User: The target is a bacterial nitrogen regulatory protein.

Target sequence: MPVTDLVTPHAVIPALKVVGKKQALQELAEKAAELTGQNERAVLEVLMQRERLGSTAVGNGIAIPHGKLPKLDKLFGLFARLGRPIDFEALDNQPVDLVFLLLAPEGAGADHLKALARVARLLREPAVAKKLRESEDAEALYAVLTAPAA

Starting binder: QSFRSLSAEERERDREEMERMVRALEELIRRFEEFEKENADPAEIERREDEVLRQFFRLMQEFSANQ

Predicted starting complex, target first:
Amino acid sequence: MPVTDLVTPHAVIPALKVVGKKQALQELAEKAAELTGQNERAVLEVLMQRERLGSTAVGNGIAIPHGKLPKLDKLFGLFARLGRPIDFEALDNQPVDLVFLLLAPEGAGADHLKALARVARLLREPAVAKKLRESEDAEALYAVLTAPAA
Amino acid sequence: QSFRSLSAEERERDREEMERMVRALEELIRRFEEFEKENADPAEIERREDEVLRQFFRLMQEFSANQ
């Protein structure tokens, strides 16, 4: 279940340098706004609003921050590997080093849920997570994210 | 020792549990699609979508916390 329809080669950050969750969300919102043409403050606000309801960490060092934007016209994905793992308030107490930001249009409905499930399945696969952590650069990361299922 | 390596049997069991969780997420999506088709009110559809998203994260987080 590749995420090829969600992420482009430019939406991959191989070594995001941050020290905490808020800074990570700020940096991701800036990059997502650049790539989508969306207002950076609006992106950050939807991510922070979601995070306040409870951590978007899903365990095993993985987080999937997400939100809906009224002016977005299609689903958008942005992957970042963090230069160092950070506290993301994960229930398994594992610091996060793999982050997949997912933005959806309002009204995406089931498409939003399906995209999230695809991302979660991909990143929670141990072989995939291992390859992402071992990749040397953005091109290698993108190839792992978009590789056909074995 | 919470850091101990898992045996091959433990890894297979964990993988099977993860697959069951993924299938549960897919069933929630299918039921949401049924709700979506039955309802004309966009606000109710959006509220249900948000509820299903929260259920997704609870399932994934509880699985990881119980490892």

Reply: All structures and outcomes here are computed rather than measured, and may not reflect real binding.

User: How does a binder with M18D, F32W, Q61T and F63G compare with the start in predicted affinity?

Reply: It is predicted to fall far short. On the binder's first helix, Asp18 gains a salt bridge to target Arg124, but Trp32 loses Gly109. On its second, Thr61 drops the hydrogen bonds to the target's Ser55 and Ala57 backbone, and Gly63 nearly abandons Arg124. These losses may outweigh the new charge pair.

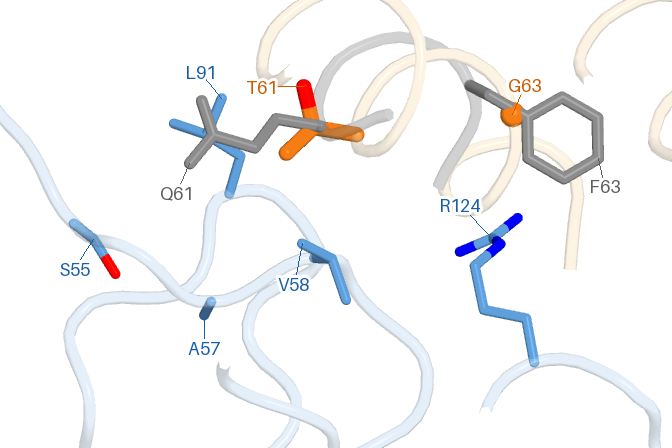
Q61T and F63G near target Ser55, Ala57 and Arg124, with old side chains gray, new ones orange and target residues blue. Here and below, any dashes link polar atoms that lie close in one sampled model; the description keeps to bonds found in a majority of the models.

User: How would binding shift with E49D, D50P, F63I and S64V?

Reply: It is expected to weaken sharply. The binder's shorter Asp49 keeps only its salt bridge to target Lys68, while Pro50 loses its own and may distort the second helix. Ile63 hardly reaches target Arg124, and Val64 cannot make serine's hydrogen bonds to Val58 and Arg124.

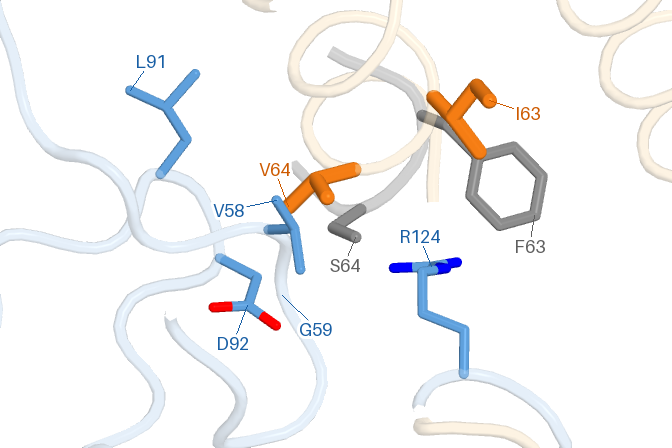
S64V and F63I near target Val58, Asp92 and Arg124.

User: Are D14F and E49H expected to enhance or reduce affinity?

Reply: They are expected to enhance it, and this pair becomes the incumbent. Binder Phe14 rests on target Pro126, where aspartate had no lasting contact. His49 trades a salt bridge to target Lys68 for a hydrogen bond, bonds to the Gly109 backbone and packs against His112. Its ring seems suited to this partly polar site, though either change could explain the gain.

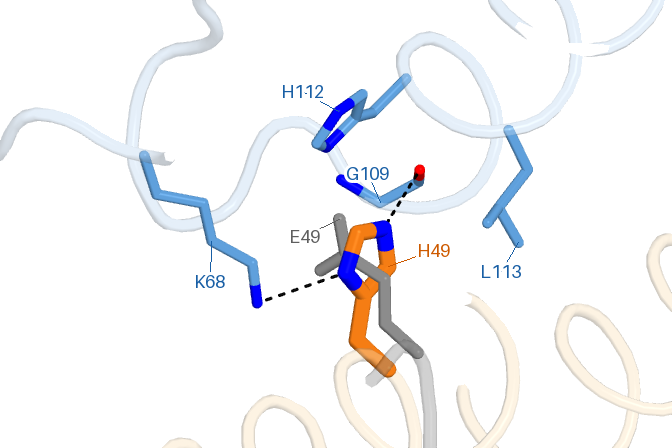
E49H beside target Lys68, Gly109, His112 and Leu113.

User: Assess whether E19T, F32W, H49V and L53Q are likely to gain or lose affinity.

Reply: A large loss is predicted. No reliable bound arrangement emerges, so the new contacts are unknown. In the incumbent, binder Glu19 pairs with target Arg121, while Phe32, His49 and Leu53 all touch target Leu113. Disturbing that shared patch is a plausible cause.

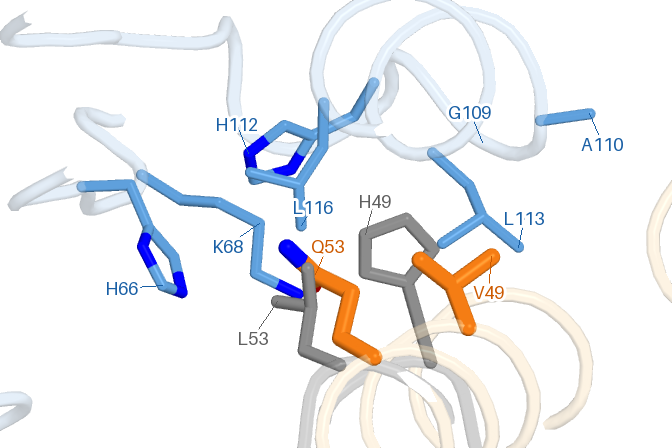
H49V and L53Q with target Lys68, His112 and Leu113.

User: How does M21S with I29D compare with the incumbent?

Reply: Its predicted binding is far weaker. Binder Ser21 gives up methionine's contact with target Arg124. Asp29 gains a salt bridge to target Lys114 but puts a charge against hydrophobic Leu113, from which binder Phe32 and His49 withdraw. That patch probably prefers a nonpolar neighbor.

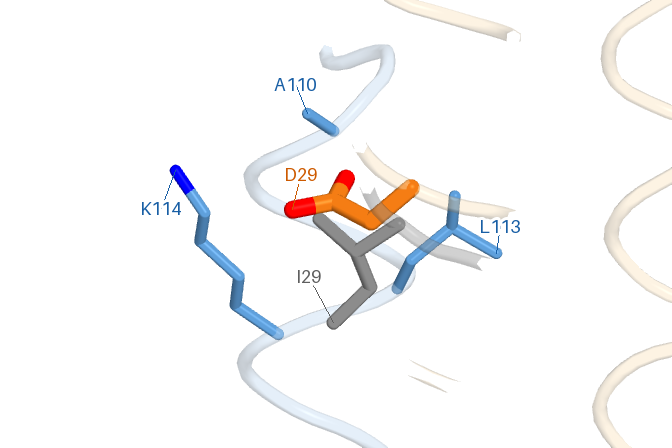
I29D beside target Leu113 and Lys114.

User: What would F3Q, R4I, E46K and L53A do to binding?

Reply: The prediction is a steep drop. In the binder's opening loop, Gln3 loses target Pro126, and position 4 still has no stable partner. Lys46 removes a salt bridge to target Lys68. Ala53 is too small to keep leucine's packing on target His66 and His112, probably leaving a gap.

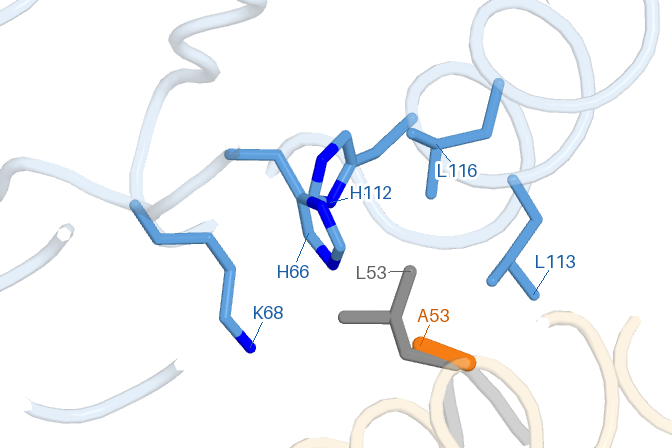
L53A near target His66, His112 and Leu113.

User: Should E19R, M21I, L25F and H49E raise or lower affinity?

Reply: They are expected to lower it greatly. Binder Arg19 and Ile21 lose target Arg121 and Arg124 respectively, although Phe25 adds contact with Leu113. Glu49 restores the salt bridge to target Lys68 but forfeits the Gly109 backbone bond and the packing on His112. This fits a preference for histidine without isolating it.

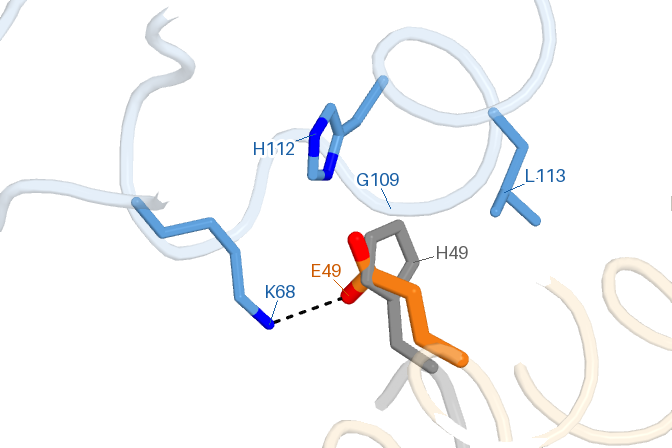
H49E beside target Lys68, Gly109 and His112.

User: Is a gain or a loss likely from V22I, E46D, V52P and L53I?

Reply: A heavy loss is predicted. Binder Ile22 still meets target Arg121, and Asp46 keeps Lys68 but approaches the like-charged Glu106. Binder Pro52 scarcely touches target Leu113, Ile53 shifts from it toward Leu116, and Phe32 loses it too. A proline in mid-helix and the uncovering of Leu113 are both suspects.

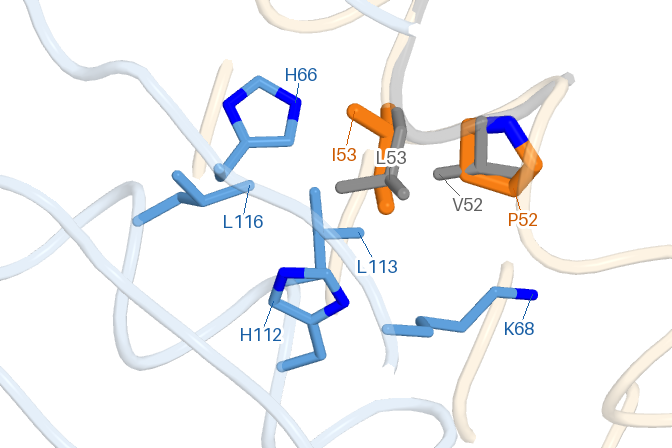
L53I and V52P near target His112, Leu113 and Leu116.

User: How does R15Y, F56M, A65L and Q67N measure up?

Reply: It is predicted to outperform the incumbent, and replaces it. Binder Tyr15 hydrogen-bonds to target Glu125 and packs on Pro126, while Leu65 reaches Leu91 and Asp92; neither predecessor held a contact. Met56 preserves phenylalanine's packing on target Leu113, Leu116 and Ala117, and terminal Asn67 stays free. The gain plausibly comes from extending the interface at its edges.

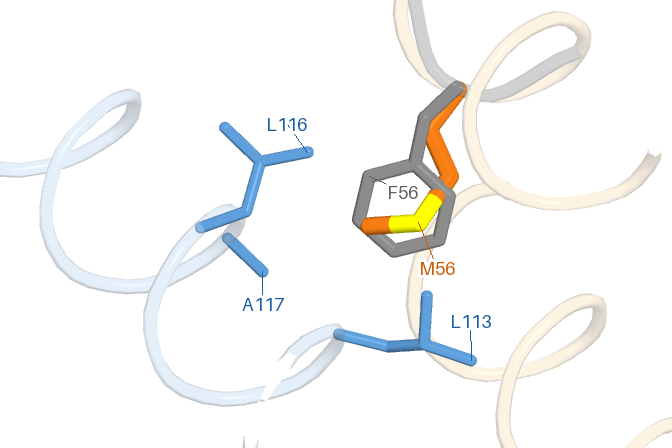
F56M against target Leu113, Leu116 and Ala117.

User: How would binding respond to Y15L, E46D, F57E and Q61S?

Reply: It is expected to weaken. Binder Leu15 loses target Glu125, Asp46 loses the Gly107 backbone bond, and Ser61 loses those to Ser55 and Ala57. Glu57 finds polar partners in target Arg50 and His66, but these may not repay the loss of phenylalanine's packing on Thr56, Val58, Ile64 and Leu116.

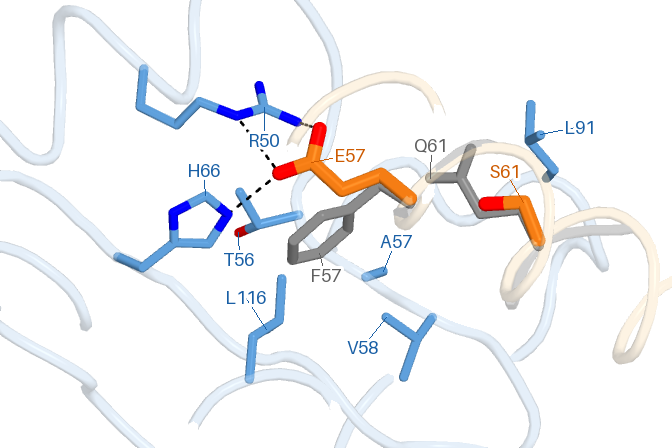
F57E and Q61S near target Arg50, Val58 and His66.

User: Are F3V and M21D expected to enhance or reduce affinity?

Reply: Neither, by prediction, so the incumbent stays. Binder Val3 still rests on target Pro126. Asp21 turns packing on target Arg124 into a salt bridge, while binder Phe63 loses that arginine. The exchanges may roughly cancel.

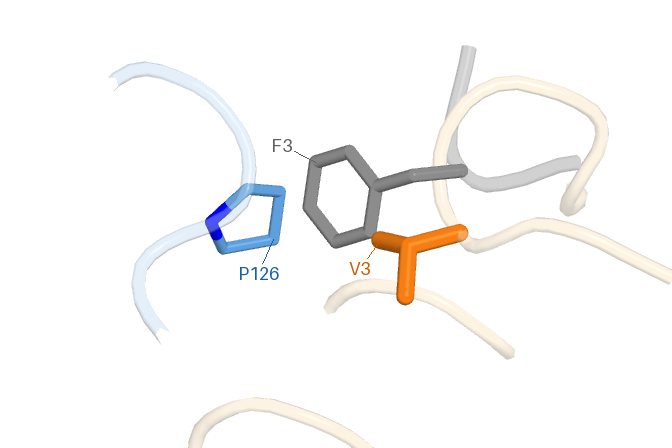
F3V beside target Pro126.

User: Assess E16A, E19R, E46A and M60I.

Reply: Predicted affinity holds about level, and the changes are not kept. Binder position 16 has no steady partner either way, and Ile60 retains packing on target Val58 and Ala120. Arg19 and Ala46 give up salt bridges to target Arg121 and Lys68, suggesting that those pairs are dispensable here.

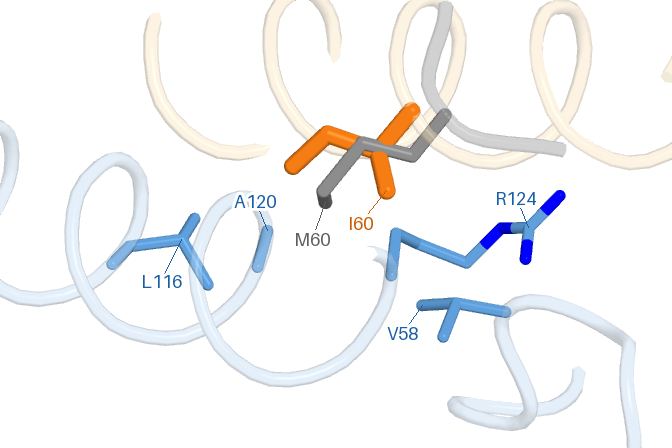
M60I near target Val58, Leu116 and Ala120.

User: Where does M60W with S64M stand against the incumbent?

Reply: It falls short in the predictions. Binder Trp60 reaches further, to target Ile64 and Val119, but binder Phe57 loses Leu116, perhaps through crowding. Met64 sacrifices serine's hydrogen bonds to target Val58, Asn60 and Arg124. Either extra bulk or lost polar contacts could be responsible.

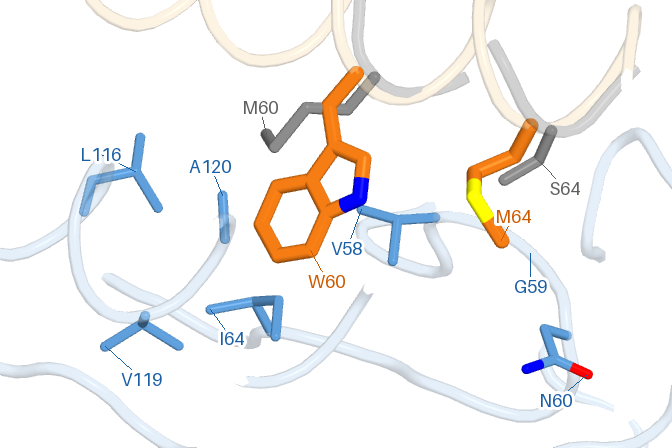
M60W and S64M near target Val58, Asn60, Ile64 and Val119.

User: How would binding shift with Y15R, D50P, R54K and F57V?

Reply: It is expected to weaken greatly, and the binder moves on the target. Binder Arg15 loses target Glu125, Pro50 loses Lys68, and position 54 remains unengaged. Val57 holds none of phenylalanine's contacts. Removing that ring while putting proline in the same helix may unseat the binder.

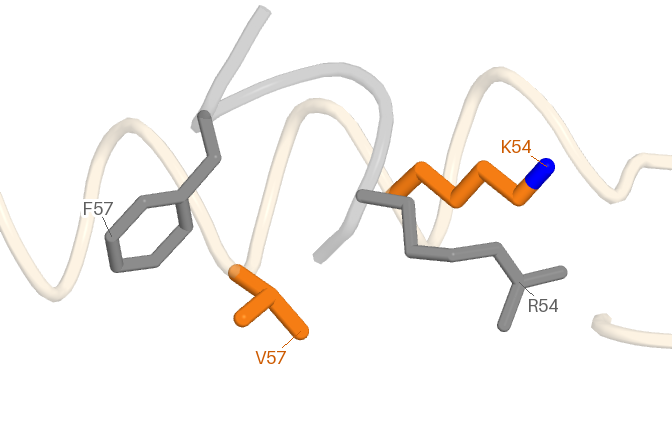
F57V and R54K with the old binder overlaid on the new pose, and no target residue close enough to draw.

User: Would F14Q, D50Y, M56L and F57T enhance or reduce affinity?

Reply: A reduction is expected. Binder Gln14 only grazes target Pro126, Tyr50 touches Lys68 without a salt bridge, and Leu56 loses Ala117. Thr57 hydrogen-bonds to target Arg50 but keeps only Thr56 from the old packing, again suggesting that this site wants a large hydrophobic side chain.

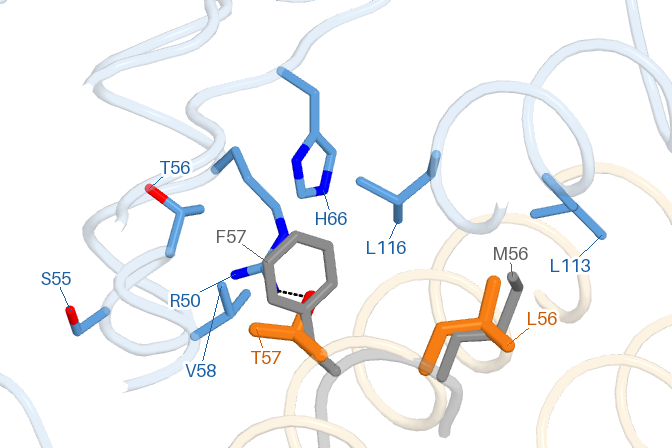
F57T and M56L near target Arg50, Thr56 and Leu116.

User: Is affinity likely to rise or fall with D50N, V52I, M60K and L65F?

Reply: It is predicted to fall sharply, with the binder displaced. Binder Ile52 keeps target Leu113, but Asn50 loses Lys68 and Phe65 loses Leu91 and Asp92. Lys60 brings a positive charge into a hydrophobic site near target Arg124, which may repel it. The binder's contacts with target Glu125 and Pro126 also break.

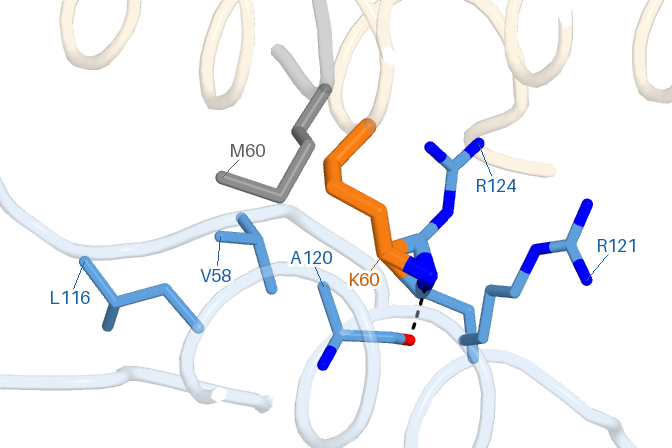
M60K near target Val58, Ala120 and Arg124.

User: How does R4E, L6R, M18E and R54I compare with the incumbent?

Reply: It is predicted to bind better and is kept. Binder Glu18 still packs on target Arg124 and adds salt bridges to both it and Arg121, a reach the earlier aspartate lacked. Previously unengaged positions also join in: Glu4 meets target Lys130, and Ile54 packs on the target's Arg50 and Leu53. Arg6 has no lasting contact. No single change can be credited.

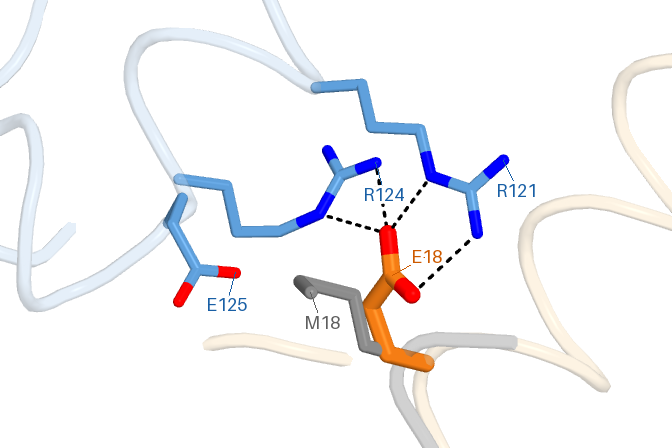
M18E beside target Arg121, Arg124 and Glu125.

User: Which design is best overall, and what does this target want?

Reply: That last design, predicted to bind far better than the start, with a confidently modelled interface. It carries R4E, L6R, D14F, R15Y, M18E, E49H, R54I, F56M, A65L and Q67N.

Final binder: QSFESRSAEERERFYEEEERMVRALEELIRRFEEFEKENADPAEIERRHDEVLIQMFRLMQEFSLNN

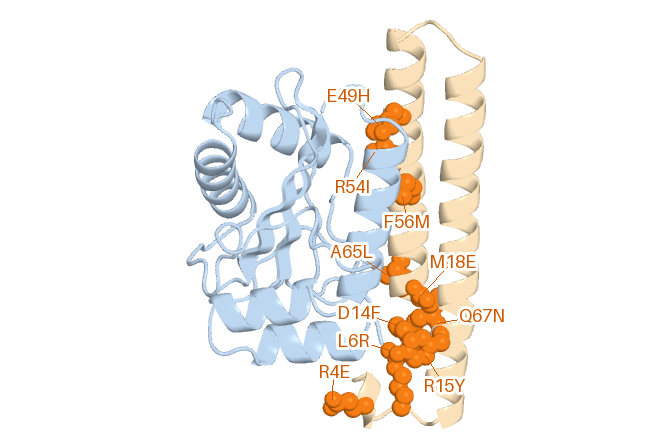
The final complex, with the target pale blue, the binder pale orange and side chains that differ from the start as orange spheres.

Reply: The predictions favor a hydrophobic center, with binder Ile29, Phe32, Val52, Leu53 and Met56 covering target Leu113, and Phe57 and Met60 against target Val58. Every variant replacing binder Leu53 or Phe57 does worse, though always alongside other changes. Position 60 tolerates isoleucine.

Around that center, they favor binder His49 and Asp50 at target Lys68, Gln61 bonding to the target backbone, and Glu18 between target Arg121 and Arg124. At the edges, they favor binder Phe14 and Tyr15 by target Pro126 and Glu125, and Ile54 and Leu65 for added packing.

They argue against proline within the second helix, charges at binder positions 29, 57 or 60, and trading hydrophobic packing in the center for a salt bridge.